# Side-chain chemistry at the interface of a minibinder with MerR

The target was the bacterial regulatory protein MerR.

Target sequence: MLQTEKRYYSLQIVATTLGVHPQAIRLYEREGLISSMRCGSERYYTISQIERLRVIVQLRQELGVNLAGIEVILHMRDRLQTLSQKADTSPEPGPDFKPPAKITIPIRHES

Starting minibinder sequence: PAAARGGRMTRREARELLRFVRDIRRRAEAIPPGSRMSPEDRAEILRWLLRLEREHERIIEAQ

In silico complex, binder last:
């Protein structure tokens, strides 16, 4: 039985990727919409958690759904995925290379 | 509601959730072409919202 390495991304990388302030992601976690993995004082996210965050941001910012409504719709989506998938066959893109998330620090800001 | 998170869903609850999902789908359909949501993101959200609608319609019909 082979285990694939799981890729993790730092809070700062995720916030930059999604185009939101890191505090928005912290709010969503505090409200129970998403979870992170903690290592010391740092927070890390998997690809599936980033995809969940993307949905949260779209619902919140583009569709005007409040956080309570987002919780409800994500619960419904989670239930639907469990029923249709049996949670076993999610293909992950590219299992070949997985650097640590901290090594992929963004470039310095220009002046 | 808390019951929808861990238990079987009543017909009334399923109807309320279906109404909610339909409202969000209509908002997504109304997004104008110049918005911050890309056409690809809009299509993706519409696709899974429609799946949620159909699943809740099936729950209602099965009860």
């Amino acid at each position: 039985m082979l285990q694939t390495e799981k890729r993790y991304y730092s809070l700062q990388i995720v916030a930059t990727t999604l185009g939101v302030h890191p505090q928005a992601i912290r709010l969503y976690e505090r409200e129970g919409l998403i979870s992170s993995m903690r290592c010391g004082s740092e927070r890390y996210y998997t690809i599936s958690q980033i995809e969940r965050l993307r949905v949260i941001v779209q619902l919140r910012q583009e569709l005007g759904v409040n956080l309570a409504g987002i919780e409800v719709i994500l619960h419904m989506r989670d239930r639907l995925q469990t029923l249709s998938q049996k949670a076993d066959t999610s293909p992950e893109p590219g299992p070949d290379f997985k650097p640590p998330a901290k090594i992929t620090i963004p470039i310095r800001h220009e002046s | 509601p808390a019951a929808a998170r861990g238990g079987r869903m009543t017909r009334r609850e399923a109807r309320e959730l279906l109404r909610f999902v339909r409202d969000i789908r209509r908002r997504a359909e109304a997004i104008p072409p110049g918005s911050r949501m890309s056409p690809e993101d809009r299509a993706e959200i519409l696709r899974w919202l429609l799946r949620l609608e159909r699943e809740h319609e099936r729950i209602i019909e099965a009860q």

All structures were modelled, and the effects on binding are predictions that no experiment has tested.

## The first helix and the target surface from L63 to M76

The first step introduced F20Q/D41G/H56L into the binder, which then ranked far worse than the start and could not be placed reliably on the target. F20, in the first helix, had covered a nonpolar patch formed by target V65, G69, V72, I73 and M76, a surface ill suited to polar glutamine. In the second helix, D41 had formed a salt bridge with target R54 and a hydrogen bond with Q58, neither possible for a glycine side chain, while H56 had rested on target M76.

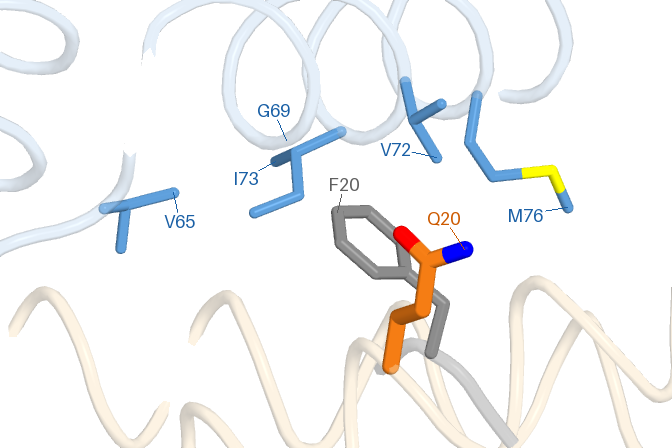
Binder edit F20Q beside target V65, G69, V72, I73 and M76, with the old side chain gray, the new one orange and target residues blue. The close-ups each come from a single predicted structure, whose polar contacts are dashed; the discussion ignores those that don't recur across predictions.

With I24F/R27M/R51L, computed binding fell sharply and the pose became uncertain. Binder I24 had fitted against target V65 and I73, where a phenyl ring may be too bulky. Binder R27 had hydrogen-bonded to the backbone of target L63 and G64, which a methionine side chain cannot reproduce. Binder R51 had only grazed target L80.

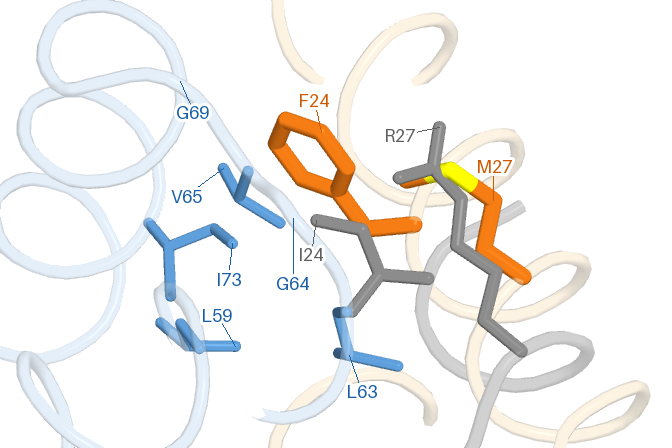
Binder edits I24F and R27M near target L63, G64, V65 and I73.

A4L/F20I was predicted to bind far worse than the start, again without a dependable pose. A4, in the binder's N-terminal loop, had made no lasting contact. Isoleucine kept position 20 nonpolar, but its smaller, branched side chain probably could not cover the patch as the flat ring had.

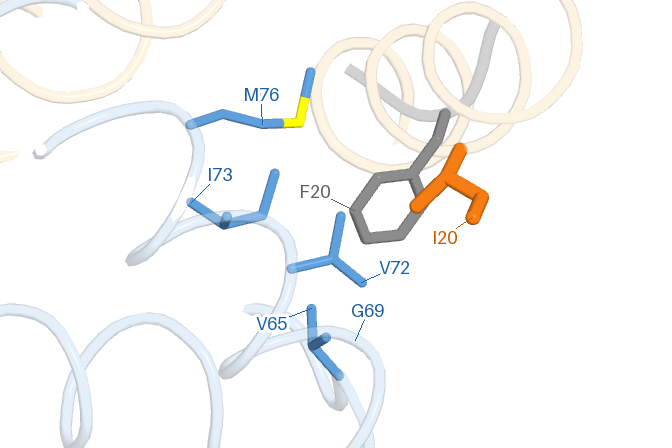
Binder edit F20I beside target V65, G69, V72, I73 and M76.

The next step, F20E/D41A, ranked far worse and left the binding mode unresolved. Glutamate in the original pose would bury a charge against nonpolar residues, and alanine could not maintain the polar bonds to target R54 and Q58. Either could account for the result.

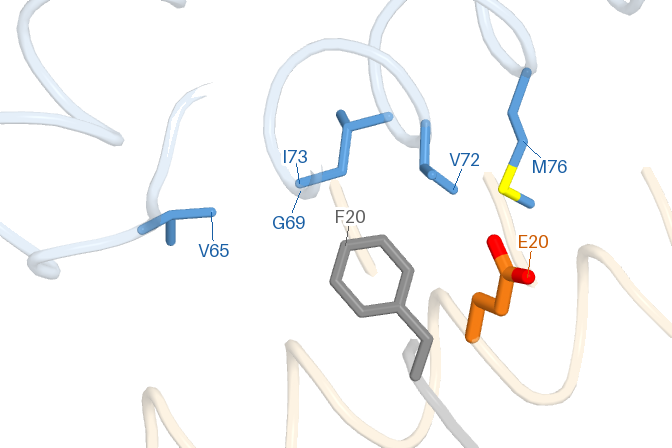
Binder edit F20E beside target V65, G69, V72, I73 and M76.

Combining R27Y/R51K sent computed binding far down, with no credible placement. Lysine preserved the charge at a peripheral position, so the tyrosine was the likelier cause. Its rigid ring and single hydroxyl may be a poor substitute for arginine's flexible reach to the backbone of target L63 and G64.

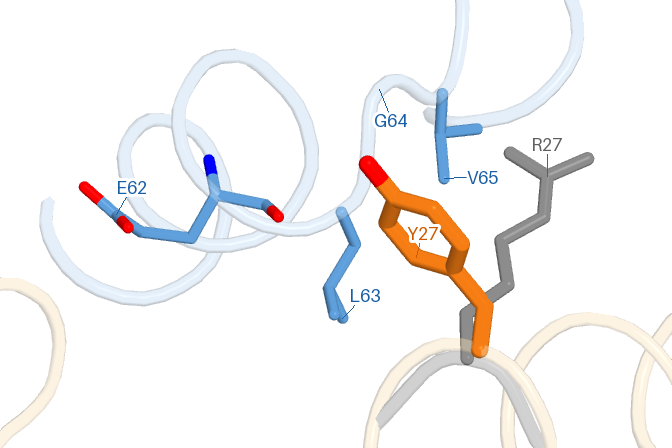
Binder edit R27Y, overlaid on the earlier pose, near target E62, L63, G64 and V65.

## The second helix and the flanking loops

A4L/W48M/L52I ranked better than the start and became the running best. Binder L4 reached target V72 and H75, giving the loop a nonpolar foothold that alanine had lacked. In the second helix, M48 kept the tryptophan's contacts with target V55, I73 and R77, while I52 added R77 to the leucine's partners, M76 and L80. Binder I31 also gained target E62, and binder I45 gained target V55. A slimmer, flexible residue at 48 may have let the helix settle more closely, although no edit could be credited alone.

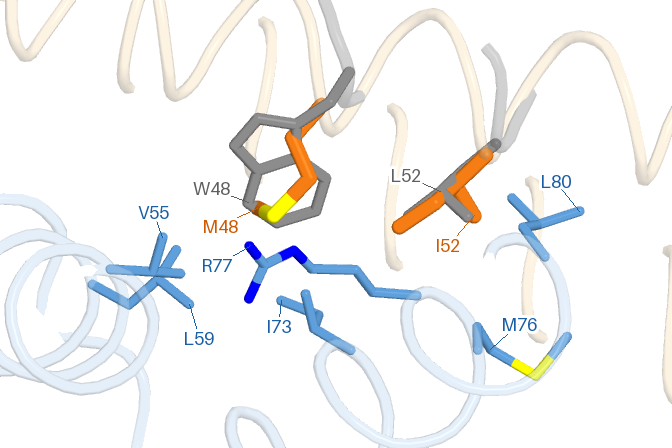
Binder edits W48M and L52I among target V55, L59, I73, M76, R77 and L80.

Adding A3T/E44W gave a design predicted to bind worse than the running best. Binder T3 touched target V72, and W44 lay against target R54, V55 and F97, but the salt bridge from binder E44 to R54 was gone. So were the contacts of binder L4, I45 and L49 with target V72, V55 and I73, respectively. The new packing apparently did not repay these losses.

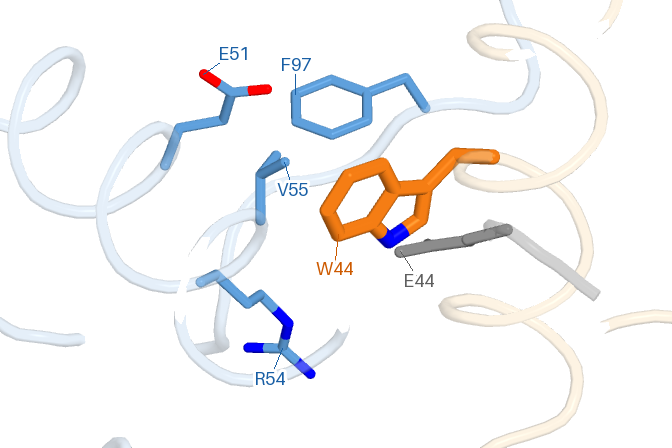
Binder edit E44W beside target E51, R54, V55 and F97.

For R27Y/M37R/H56M, the ranking was far worse and no pose could be trusted. Tyrosine again replaced the arginine that bonded to the target backbone. M37, in the loop between the binder's helices, had lain on target Q58, E62 and L63; an arginine there might pair with E62 but would bring charge close to the leucine. Binder H56, a partner of target M76, changed too, so the cause remained open.

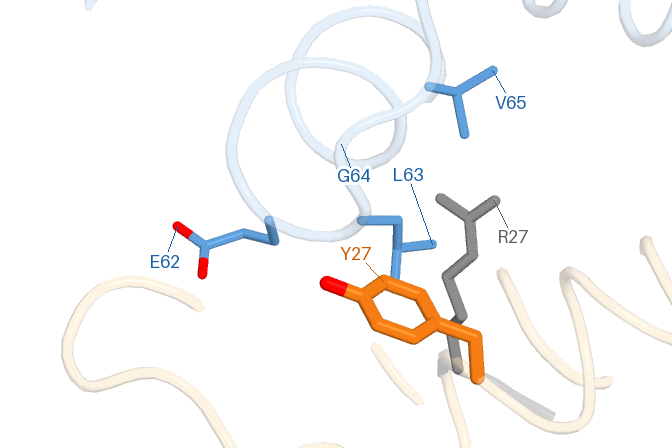
Binder edit R27Y, superimposed on the earlier pose, beside target E62, L63, G64 and V65.

Computed binding dropped steeply after L4P/L49E/R51V, and the complex was poorly defined. Proline shortened and stiffened the loop residue that had reached target V72 and H75, while glutamate put a charge where binder L49 had met target I73. Valine at binder position 51, a weak helix former, may have added strain.

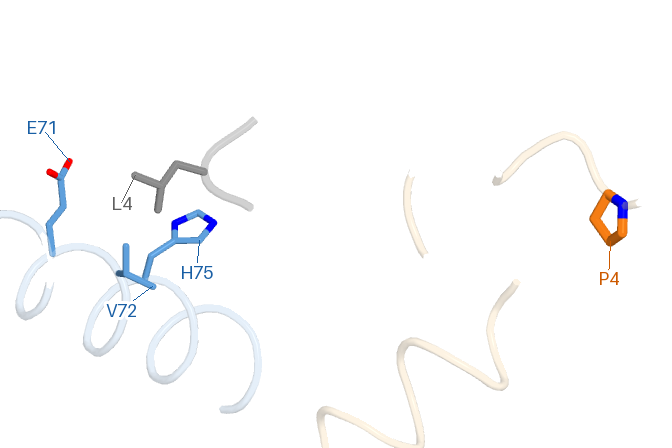
Binder edit L4P, placed on the earlier pose, near target E71, V72 and H75.

D41E/M48V/L49Q likewise ranked far worse, with no settled pose. Glutamate retained the charge of binder D41, but its extra length could have upset the bonds to target R54 and Q58. Valine was probably too short to span target V55, I73 and R77 as M48 had, and glutamine made another partner of I73 polar.

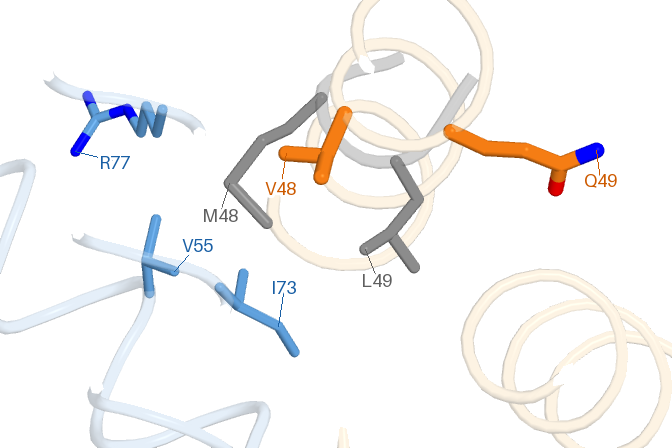
Binder edits M48V and L49Q, overlaid on the earlier pose, near target V55, I73 and R77.

The step L17A/I45M was predicted to bind far better and became the running best. Binder I45 had touched target V55 and Q58, whereas the longer methionine kept Q58 and exchanged V55 for L59 and L63. In the first helix, A17 only brushed target M76, on which leucine had rested. Binder I31, M37 and M48 lost their contacts with target E62, L63 and I73, respectively. Methionine's reach into a leucine-lined site is a plausible explanation, but relief of crowding at position 17 may also have contributed.

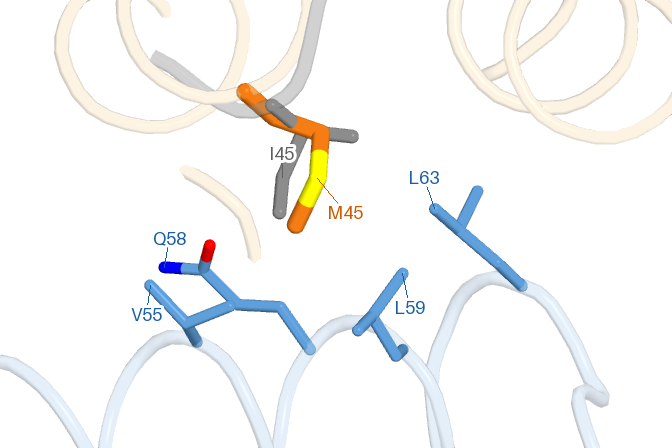
Binder edit I45M among target V55, Q58, L59 and L63.

## The target's L63–G64 turn and the helix beyond it

Against this new running best, R27W/E55M ranked far worse and had no reliable pose. Tryptophan can donate a hydrogen bond, but its bulky ring seems unlikely to meet the backbone of target L63 and G64 as arginine did. Binder E55 had lain against target L80, so methionine was chemically reasonable there, though its own effect could not be separated.

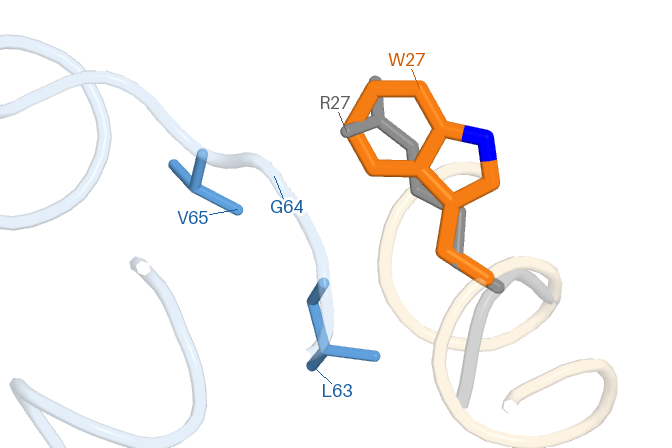
Binder edit R27W, set on the earlier pose, beside target L63, G64 and V65.

R27M/R36K/R51Y lowered computed binding greatly and left the placement in doubt. Lysine could in principle have kept the salt bridge from binder loop residue R36 to target E62, and binder R51 had hardly engaged the target. Suspicion therefore fell again on the loss of R27's hydrogen bonds.

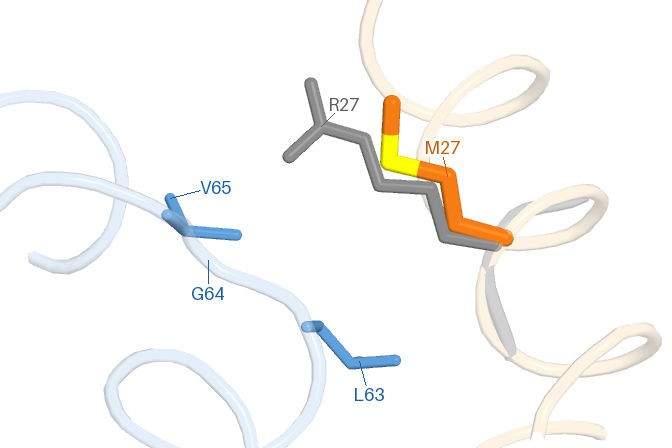
Binder edit R27M, overlaid on the earlier pose, beside target L63, G64 and V65.

The variant G7A/V21L/I52V was predicted to bind far worse. Binder A7 made only a glancing contact with target R79, and L21 met target M76 just as valine had. The shorter V52 kept target M76 and L80 but lost R77. That loss, crowding by leucine or a stiffer N-terminal loop might have mattered, but the contacts did not explain so large a drop.

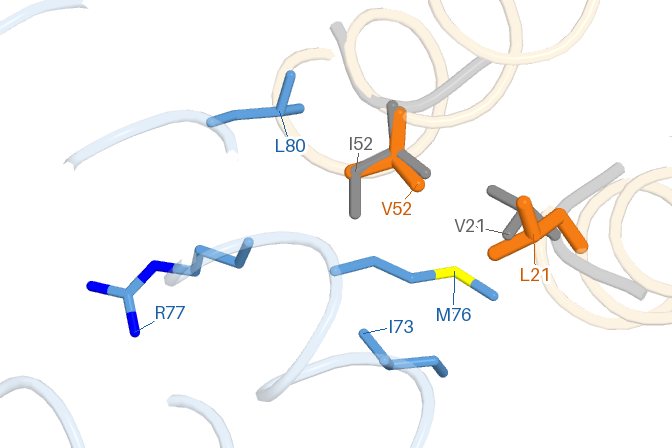
Binder edits I52V and V21L around target I73, M76, R77 and L80.

R27I/A28F/I52V also ranked far worse, this time without a well-defined pose. Isoleucine removed the side-chain hydrogen bonds of binder R27, and phenylalanine demanded much more room where binder A28 had sat against target L63. Valine again shortened binder position 52.

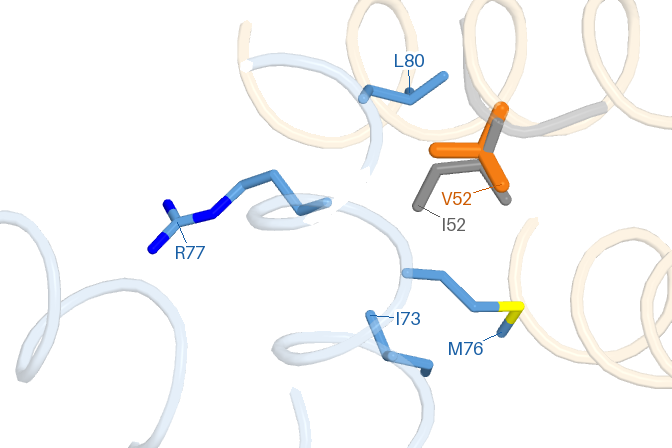
Binder edit I52V, superimposed on the earlier pose, near target I73, M76, R77 and L80.

After R27L/R36F/H56Q, computed binding went far down and the binder had no convincing placement. Two binder arginines became nonpolar, removing the groups that had bonded to the target's L63–G64 backbone and paired with E62. Glutamine also replaced the histidine ring lying on target M76.

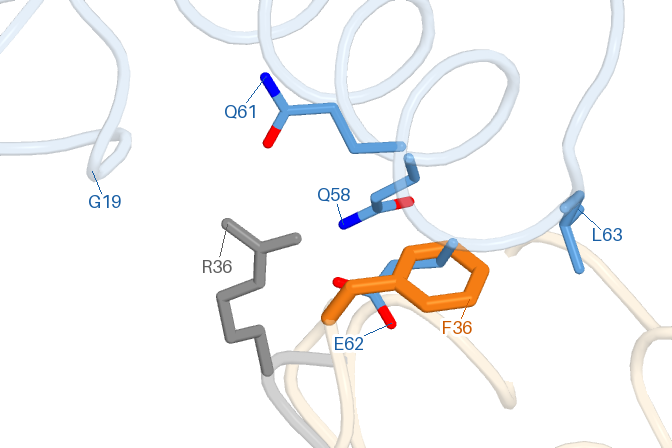
Binder edit R36F, placed on the earlier pose, near target Q58, Q61, E62 and L63.

M48W/I52M ranked worse than the running best. The restored tryptophan and the new methionine both added target I73 to the existing contacts of their positions. Binder D41 regained its salt bridge with target R54 but stopped packing against Q58, and binder R36 lost its salt bridge with target E62. The larger pair may have shifted the binder at the expense of these more distant interactions.

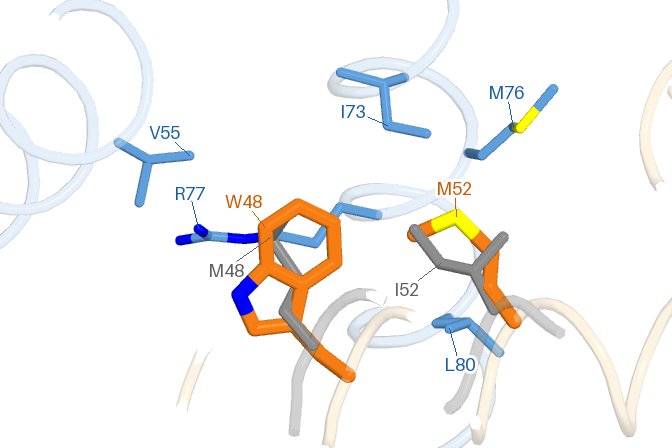
Binder edits I52M and M48W among target V55, I73, M76, R77 and L80.

## The interface as a whole

The best design overall carried A4L/L17A/I45M/W48M/L52I. It ranked far better than the start, and its interface was predicted with confidence.

Final sequence: PAALRGGRMTRREAREALRFVRDIRRRAEAIPPGSRMSPEDRAEMLRMLLRIEREHERIIEAQ

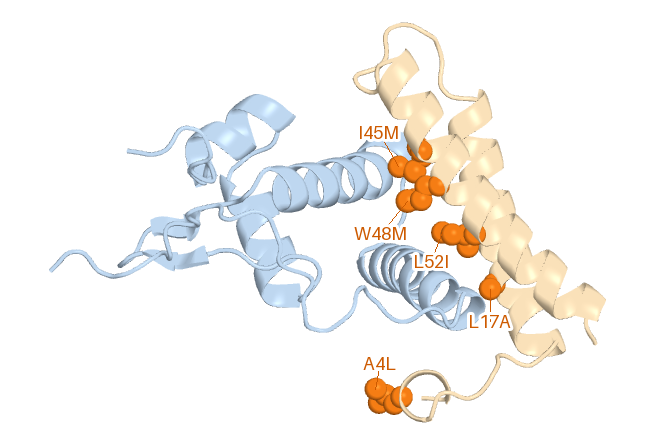
The final complex, with the target pale blue, the binder pale orange and side chains that differ from the start as orange spheres.

The predictions favored a nonpolar core bordered by specific polar bonds. In the binder's first helix, this meant phenylalanine at 20 over target G69, V72 and I73, modest nonpolar residues at 21, 24 and 28, and arginine at 27 to bond with the L63–G64 backbone. In the second helix, it meant methionine at 45 reaching target L59 and L63, methionine at 48 against V55 and R77, and isoleucine at 52 across M76, R77 and L80. At the edges, binder R36 paired with target E62, and binder D41 hydrogen-bonded to target Q58. Leucine at 4 and alanine at 17 accompanied the gains, although neither was a main contact in the final model.

Because edits always came in groups, these preferences remain inferences. The predictions argued most consistently against replacing binder R27 or F20. They also discouraged polar residues at 49, valine at 48 or 52, and added bulk that gained packing at the cost of an existing salt bridge.